Designing a minibinder against a HIT domain-containing protein

The surface this binder covered was mostly loops and the ends of helices, on a HIT domain-containing protein from Gammaproteobacteria. It combined exposed acidic side chains with a group of aromatic and aliphatic ones. Facing it was a helical minibinder of 69 residues. Every structure and outcome I describe came from a prediction model, so real binding may differ.

The target sequence was: MAMLHPRLAADTGALGETDLCWLRWMNDQRFAWIIVVPKRDGLREWHHLPMDEQQALLAQVNDLAGQLERITDADKINIGALGNMVPQLHIHIIARYVDDPCWPGPVWGQGTPQPWADGQVPVWIAELALADGVITGGC

The starting binder was: SEFEEKLKQKKKRVFRLVLVEGSPAGARYAYEKFLAFIREEVSSPEDRRVARRFTAQVEALLRKYGIIP

Co-folded model of the target and the binder:
């Protein structure tokens, strides 16, 4: 079973899990920010996945992006994968507003993250329609 | 229209304060500014239709999260 990179685990909270992915939220009050992490050991790049898994990943990313846009009424959704600091493939989905702290620039590496107080979570998470994945461990 | 575009931005500010930033006090203040803009700037039947629609959306959100009664 693949492991979530320690830096991703430390910087995010859990949203849920599908057969293919861990779904995380970025612990930063400045943005509504989802991170999608394929559960594949050693995976660094989207294009290294088999084509059927690339398509499944795209469908999950598109569904979450559409939900985030509807929930937040954002001006834009930014989607990207960088990986220069954490090489495990992870896809960012970020709701952007023209008056957000980083507009018109990207969020990555900009400003100071504002973590939620212990035990608190952003309201937008409650609006997501997530289905739990079932991992069957057949022998 | 200019009225609709400006009111839409005030609506978005309320949504952001509730859903992303988690600031009920900020959201109440932004809601007061949203309503004041409507009172001061509505000038046509079309403006009134837009204002009713956006107000319904804003108030539904605020009531859902207990920010207004």
């Amino acid at each position: 079973m693949a492991m979530l990179h320690p830096r991703l685990a430390a910087d995010t909270g859990a949203l849920g899990e599908t057969d293919l992915c861990w779904l995380r939220w970025m612990n930063d009050q400045r943005f509504a920010w989802i991170i999608v992490v394929p559960k594949r050991d050693g995976l660094r790049e989207w294009h290294h996945l088999p084509m059927d898994e690339q398509q499944a990943l795209l469908a999950q990313v598109n569904d979450l992006a559409g939900q985030l846009e509807r929930i937040t009424d954002a001006d834009k959704i930014n989607i990207g994968a960088l990986g220069n600091m954490v090489p495990q493939l992870h896809i960012h989905i970020i709701a952007r507003y023209v008056d957000d702290p980083c507009w018109p620039g990207p969020v990555w590496g900009q400003g100071t993250p504002q973590p939620w107080a212990d035990g608190q979570v952003p309201v937008w998470i409650a609006e997501l329609a997530l289905a739990d994945g079932v991992i069957t461990g057949g022998c | 229209s200019e009225f609709e575009e400006k009111l839409k931005q005030k609506k978005k500010r309320v949504f952001r304060l509730v859903l992303v930033e988690g600031s009920p006090a900020g959201a109440r203040y932004a809601y007061e500014k949203f309503l004041a803009f409507i009172r001061e700037e509505v000038s046509s039947p079309e403006d009134r239709r837009v204002a009713r629609r956006f107000t319904a959306q804003v108030e539904a959100l605020l009531r859902k999260y207990g920010i207004i009664p």

Let me orient you. The binder's first helix made most of the contacts. Its K11, K12 and R13 formed salt bridges with the target's aspartates D73, D75 and D99, while its F15, R16, L19 and V20 lay against the surface. From the third helix, the binder's K64 and Y65 reached the target's E127. Each variant was built from the best design so far, and substitutions always refer to the binder.

1. We began with Q9E, F15E and L19F together. Against the starting design, this variant likely lost on binding, and by a wide margin. The binder's Q9 had grazed the target's D75 and V98, F15 had rested on D73, and L19 had nestled against I71 and W124. The model could not place the variant reliably, so there were no new contacts to read. Adding glutamates beside aspartates plausibly caused repulsion, but the blame could not be divided among the substitutions.

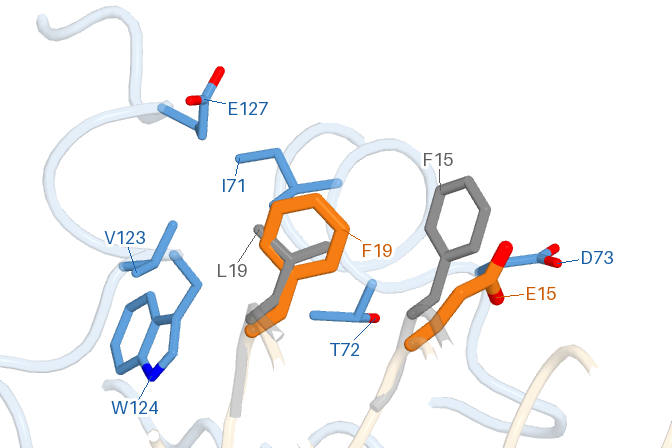
L19F and F15E near the target's I71, D73 and W124, with old side chains in gray, new ones in orange and target residues in blue. These views use one predicted model apiece and draw its polar contacts as dashes; a bond that most other predictions lack is treated as absent in the text.

2. Next came K12I, L19A and K64A. All told, this variant was predicted to bind the target far more weakly. The binder's K12 had formed salt bridges with the target's D73 and D75, and K64 another with E127. Neither isoleucine nor alanine can pair with a carboxylate, and alanine at 19 offers much less nonpolar surface than leucine. Any of these losses could have mattered, and no dependable binding arrangement emerged.

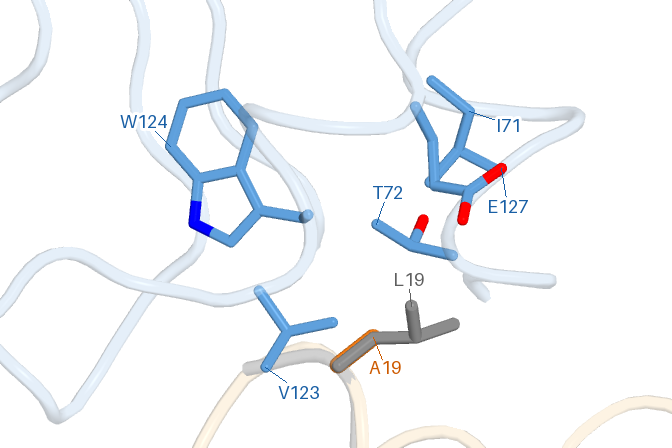
L19A near the target's I71, V123 and W124, with the variant laid onto the earlier design's pose.

3. With R16I, L19W and V20Q, the binder was expected to hold the target much less strongly. All of these first-helix positions had been in the interface: R16 against the target's Y97, D99 and D100, L19 against I71 and W124, and V20 against F31 and A32. The variant removed a charge, added bulk and made a nonpolar position polar, all at once. Its placement was uncertain, and this result alone could not separate those effects.

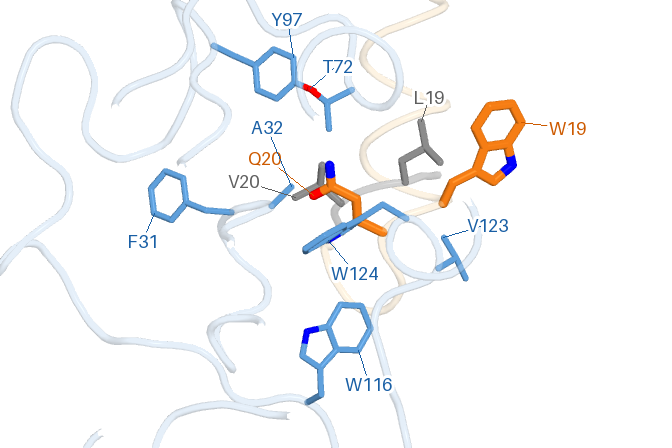
V20Q and L19W near the target's F31, A32, Y97 and W124.

4. As a variant of the starting design, R16I alone was a weaker binder in the prediction. The arginine had lain along the target's Y97 and D100, and had engaged D99 through a salt bridge and a hydrogen bond to its backbone. Isoleucine is shorter and has no polar tip. The complex became too uncertain to interpret, but I would infer that this site suited a long side chain with a positive end.

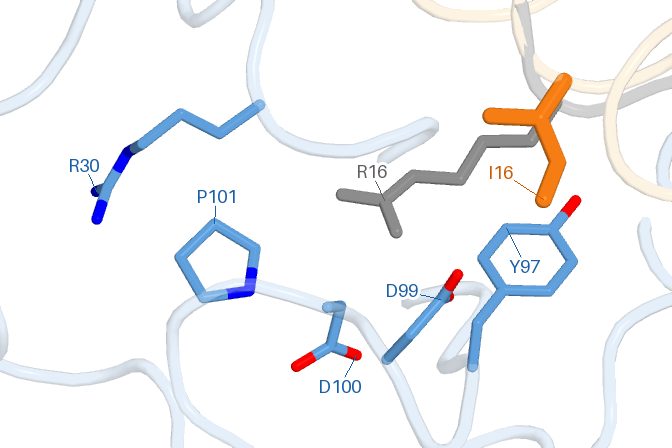
R16I beside the target's Y97, D99 and D100.

5. R16V likely lost on binding too, compared with the same starting design. Valine has even less reach toward the target's Y97, D99 and D100, and again the model settled on no trustworthy arrangement. Both replacements branch close to the backbone, which also makes them poorer helix formers than arginine.

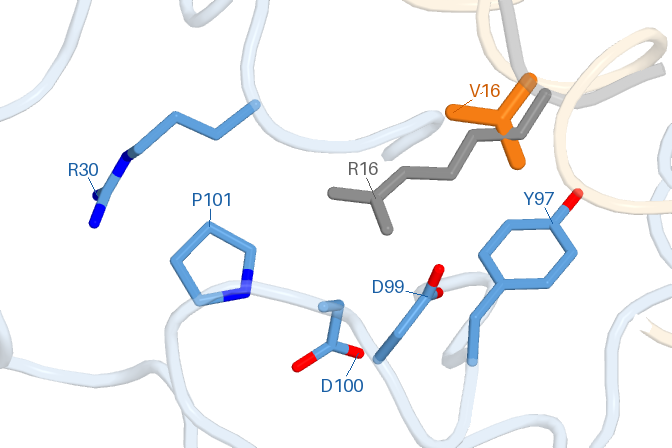
R16V near the target's Y97, D99 and D100.

6. The K12E variant was predicted to bind the target more weakly. The lysine had sat against the target's D73 and D75, pairing with their charges and donating a hydrogen bond to the backbone of D73. No reliable complex was found with glutamate there. The natural reading was that reversing the charge turned attraction into repulsion.

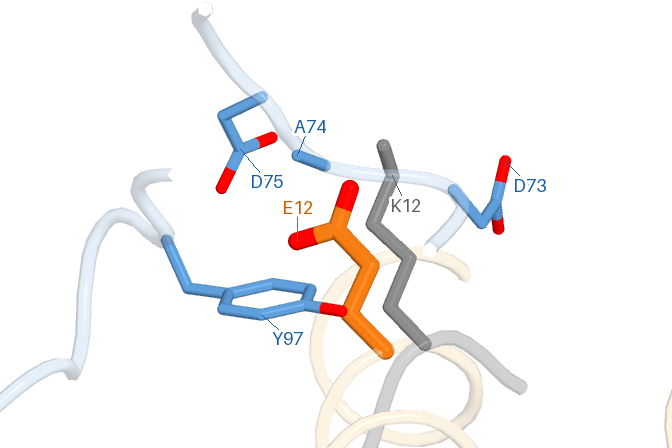
K12E beside the target's D73, A74 and D75.

7. Given R16M, L19I and Y65D, the binder was expected to bind far less strongly. Methionine kept much of arginine's length but none of its charge, and isoleucine changed the shape offered to the target's I71 and W124. In the third helix, Y65 had leaned on the target's V123 and hydrogen-bonded to E127, so aspartate removed a ring and introduced a like charge. These were only candidate explanations, since the variant could not be positioned with confidence.

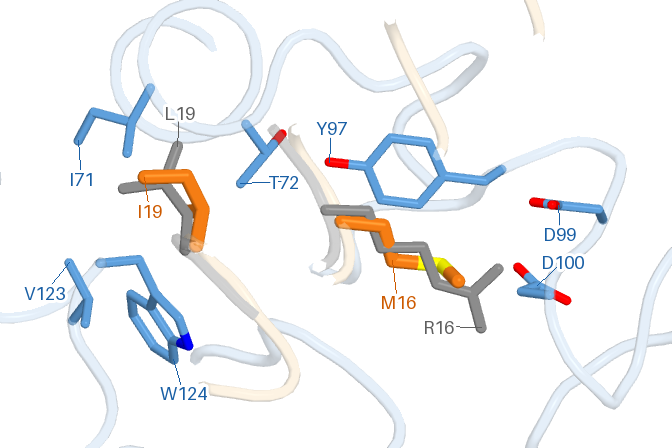
L19I and R16M near the target's I71, W124, Y97 and D99.

8. On its own, V20Q was modelled as a much weaker binder than the starting design. Valine had fitted against the target's F31 and A32, and with glutamine the model found no convincing fit. A longer, polar side chain was probably a poor match for that nonpolar spot. This substitution was therefore enough to produce a large predicted loss without its companions from variant 3.

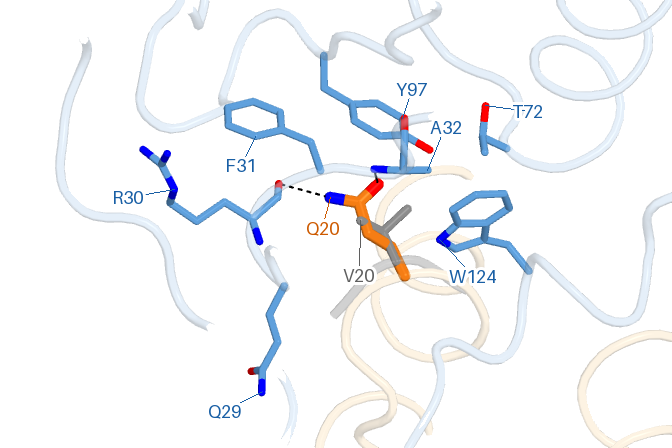
V20Q among the target's F31, A32 and Y97.

9. Against the starting design, E21M likely won on binding. Position 21, in the first helix, only brushed the target's Q29 and W116, whether it held glutamate or methionine. Elsewhere, the binder's Q9 gained a hydrogen bond to the target's D75. Shedding a negative charge near an acidic surface may have helped, as may a more hydrophobic side chain, though the local contacts did not show why. E21M was carried forward.

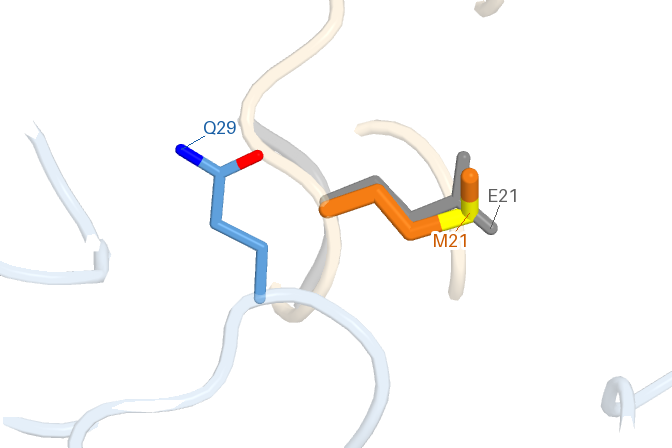
E21M near the target's Q29.

10. The T55S variant was predicted to bind about the same as the best design so far. This third-helix position had no lasting contact with the target as threonine or as serine. Removing a methyl group there apparently mattered little, and T55 stayed.

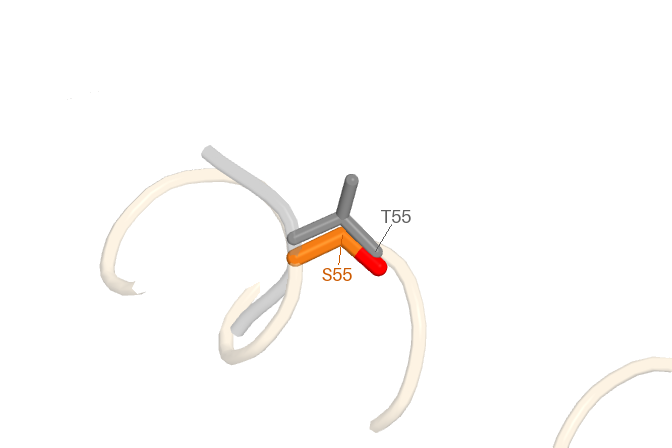
T55S, with no target residue close enough to be drawn.

11. With G26K, the binder was expected to bind about as strongly as before. The site lay in the second helix, and neither residue engaged the target. Extra positive charge seemed to offer little without an acidic partner in reach, so G26 remained.

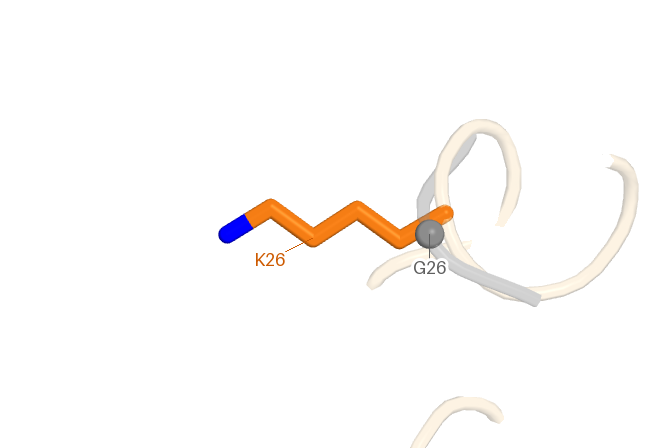
G26K, with no target residue near enough to show.

12. The variant combining L17A, S23D and S43A was a stronger binder in the prediction. Position 17 lay in the first helix and the others in loops, and none made steady contact with the target before or after. Yet the interface shifted. The binder's F15 now touched the target's T72, V20 met Y97, and R16 hydrogen-bonded to the backbone of R30. Meanwhile, K12 lost its salt bridge to D75 and a hydrogen bond to the backbone of A74, and R16 lost its salt bridge to D99. Perhaps the helix had seated itself a little differently. No single substitution could take the credit, and all were carried forward.

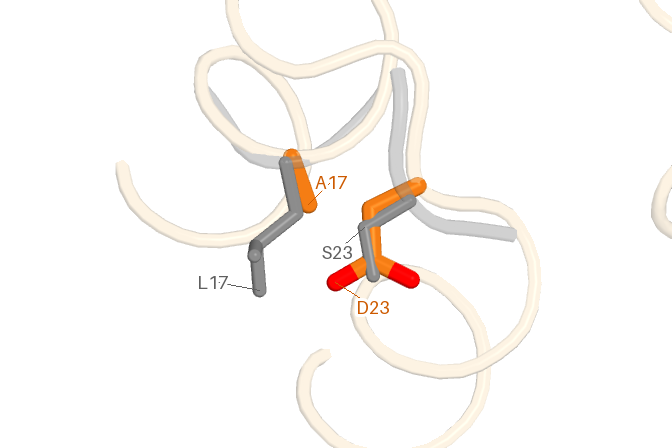
L17A and S23D, with no target residue within drawing distance.

13. Against that new best design, M21L likely won on binding. Leucine, like methionine, only skimmed the target's Q29 and W116. The binder's K12 settled against the target's D73, while R16 gave up its hydrogen bond to R30. Leucine is hydrophobic and less flexible than methionine, so it may have steadied this end of the helix, but the contacts offered no clear explanation. L21 was kept.

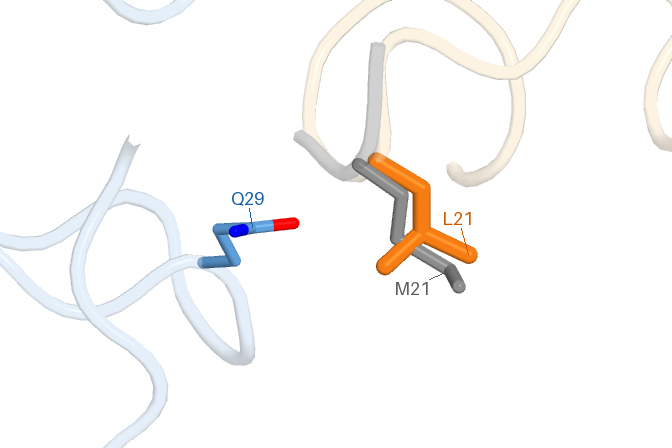
M21L near the target's Q29.

14. All told, the R48E variant was predicted to bind no differently, or nearly so. Neither side chain at this third-helix position had a steady partner on the target. Compare this with K12E: charge reversal seemed to matter where the charge faced the target's aspartates, and hardly at all here. R48 was retained.

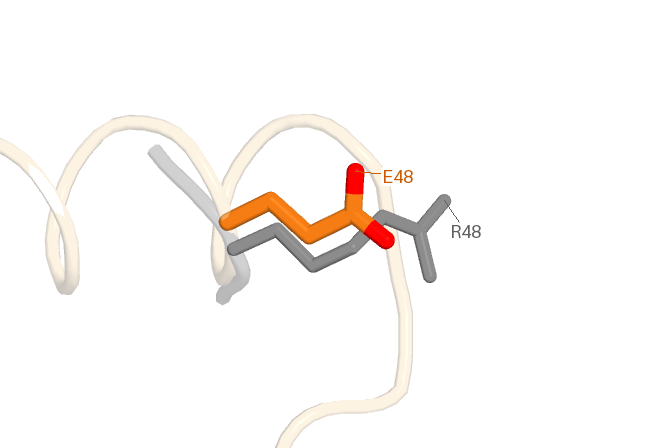
R48E, with no target residue close enough to appear.

15. With F37Y, the binder was expected to hold the target roughly as strongly. The added hydroxyl, in the second helix, found no target partner, and the phenylalanine had had none either. The binder's K12 lost its close fit against the target's D73, with no clear consequence. F37 stayed.

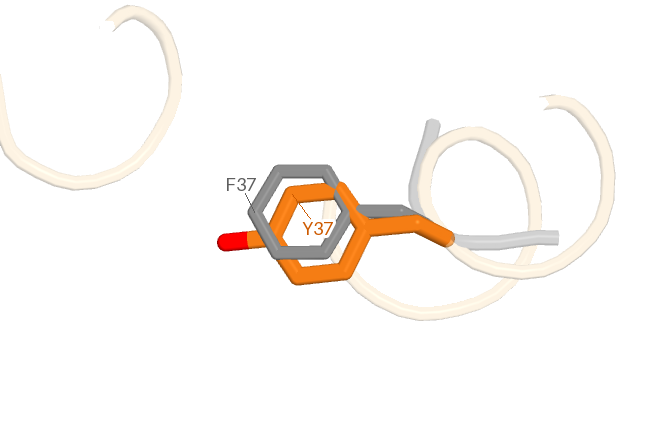
F37Y, with no target residue near enough to be drawn.

16. As a variant of the best design so far, R13H was modelled as a weaker binder. The arginine's salt bridge to the target's D99 became a hydrogen bond from histidine. Histidine is shorter and mostly uncharged at neutral pH, which suggested that this site rewarded a full positive charge. R13 was kept.

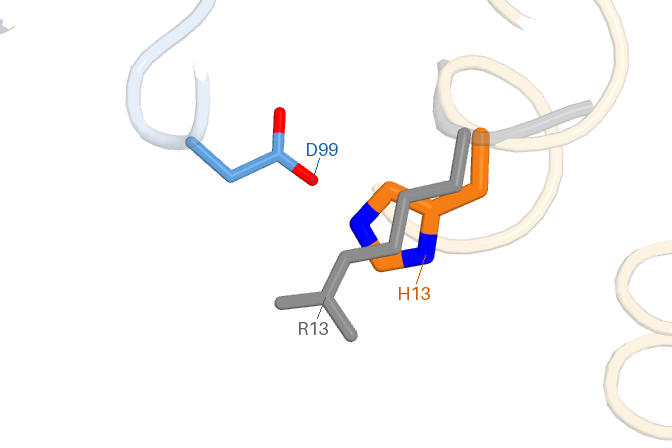
R13H beside the target's D99.

17. Against the best design so far, F15I likely lost on binding. Isoleucine still touched the target's T72 and D73, but the contacts around it rearranged. The binder's K12 and R16 regained salt bridges to D75 and D99, respectively. However, K12 lost its salt bridge and hydrogen bond to D73, and Q9 lost its hydrogen bond to D75. The broad phenyl ring may have held the helix where K12 could engage D73, so F15 remained.

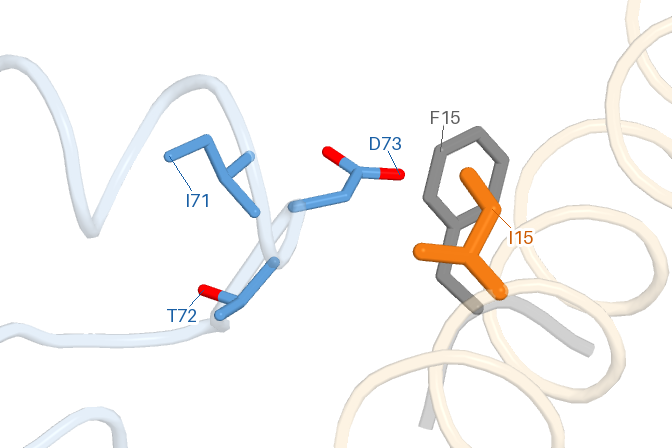
F15I near the target's I71, T72 and D73.

18. The L21Q variant was predicted to bind the target more weakly. Glutamine made the same glancing contact with the target's Q29 and W116, so the contacts did not explain the drop. Still, methionine had improved on glutamate, leucine on methionine, and now uncharged glutamine fell short of leucine. That pattern pointed to hydrophobic character, beyond the simple removal of a charge. L21 stayed.

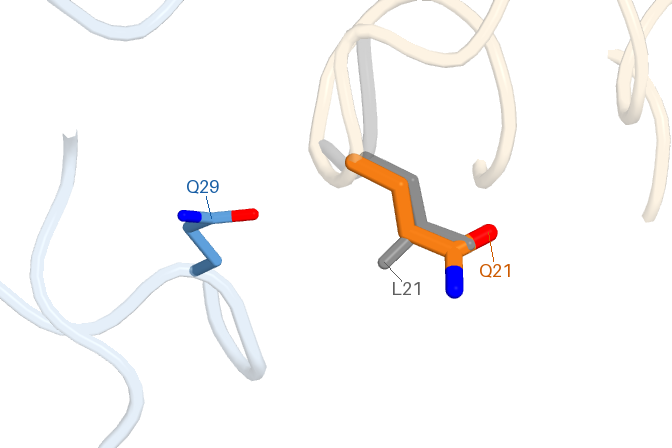
L21Q near the target's Q29.

The best design overall was variant 13, carrying L17A, E21L, S23D and S43A relative to the start. It was predicted to bind far better than the starting design, with a confidently modelled interface.

Its sequence was: SEFEEKLKQKKKRVFRAVLVLGDPAGARYAYEKFLAFIREEVASPEDRRVARRFTAQVEALLRKYGIIP

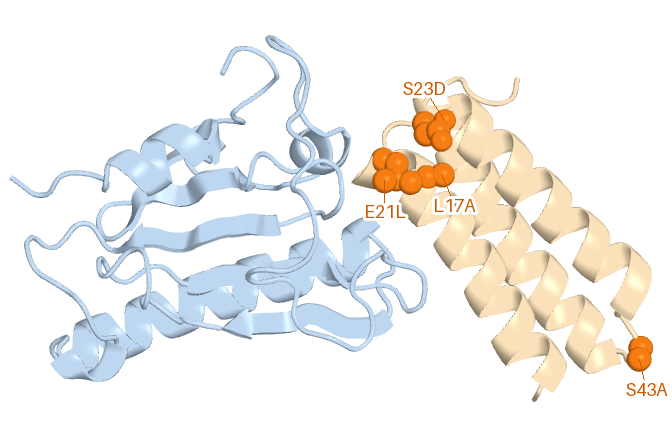
The whole final complex, with the target in pale blue, the binder in pale orange and the side chains that differ from the start as orange spheres.

So what did this target want? The predictions favored a first helix that presented positive charge to the target's aspartates: lysine at 12 for D73, arginine at 13 for D99, and arginine at 16 lying along Y97 and D100. They also favored phenylalanine at 15 over T72 and D73, a compact nonpolar valine at 20 against F31 and Y97, and leucine at 21 on the rim.

The binder's L19 against the target's I71 and W124, K64 and Y65 at E127, Q9 at D75 and K11 at D73 completed the interface. None was changed alone, so their individual importance remained uncertain.

The predictions argued against a negative charge at 12, histidine at 13, isoleucine at 15, short branched residues at 16, and glutamine at 20 or 21. Single substitutions away from the interface made little difference. The predicted gains came from keeping the central contact residues and adjusting the rim and positions that did not touch the target.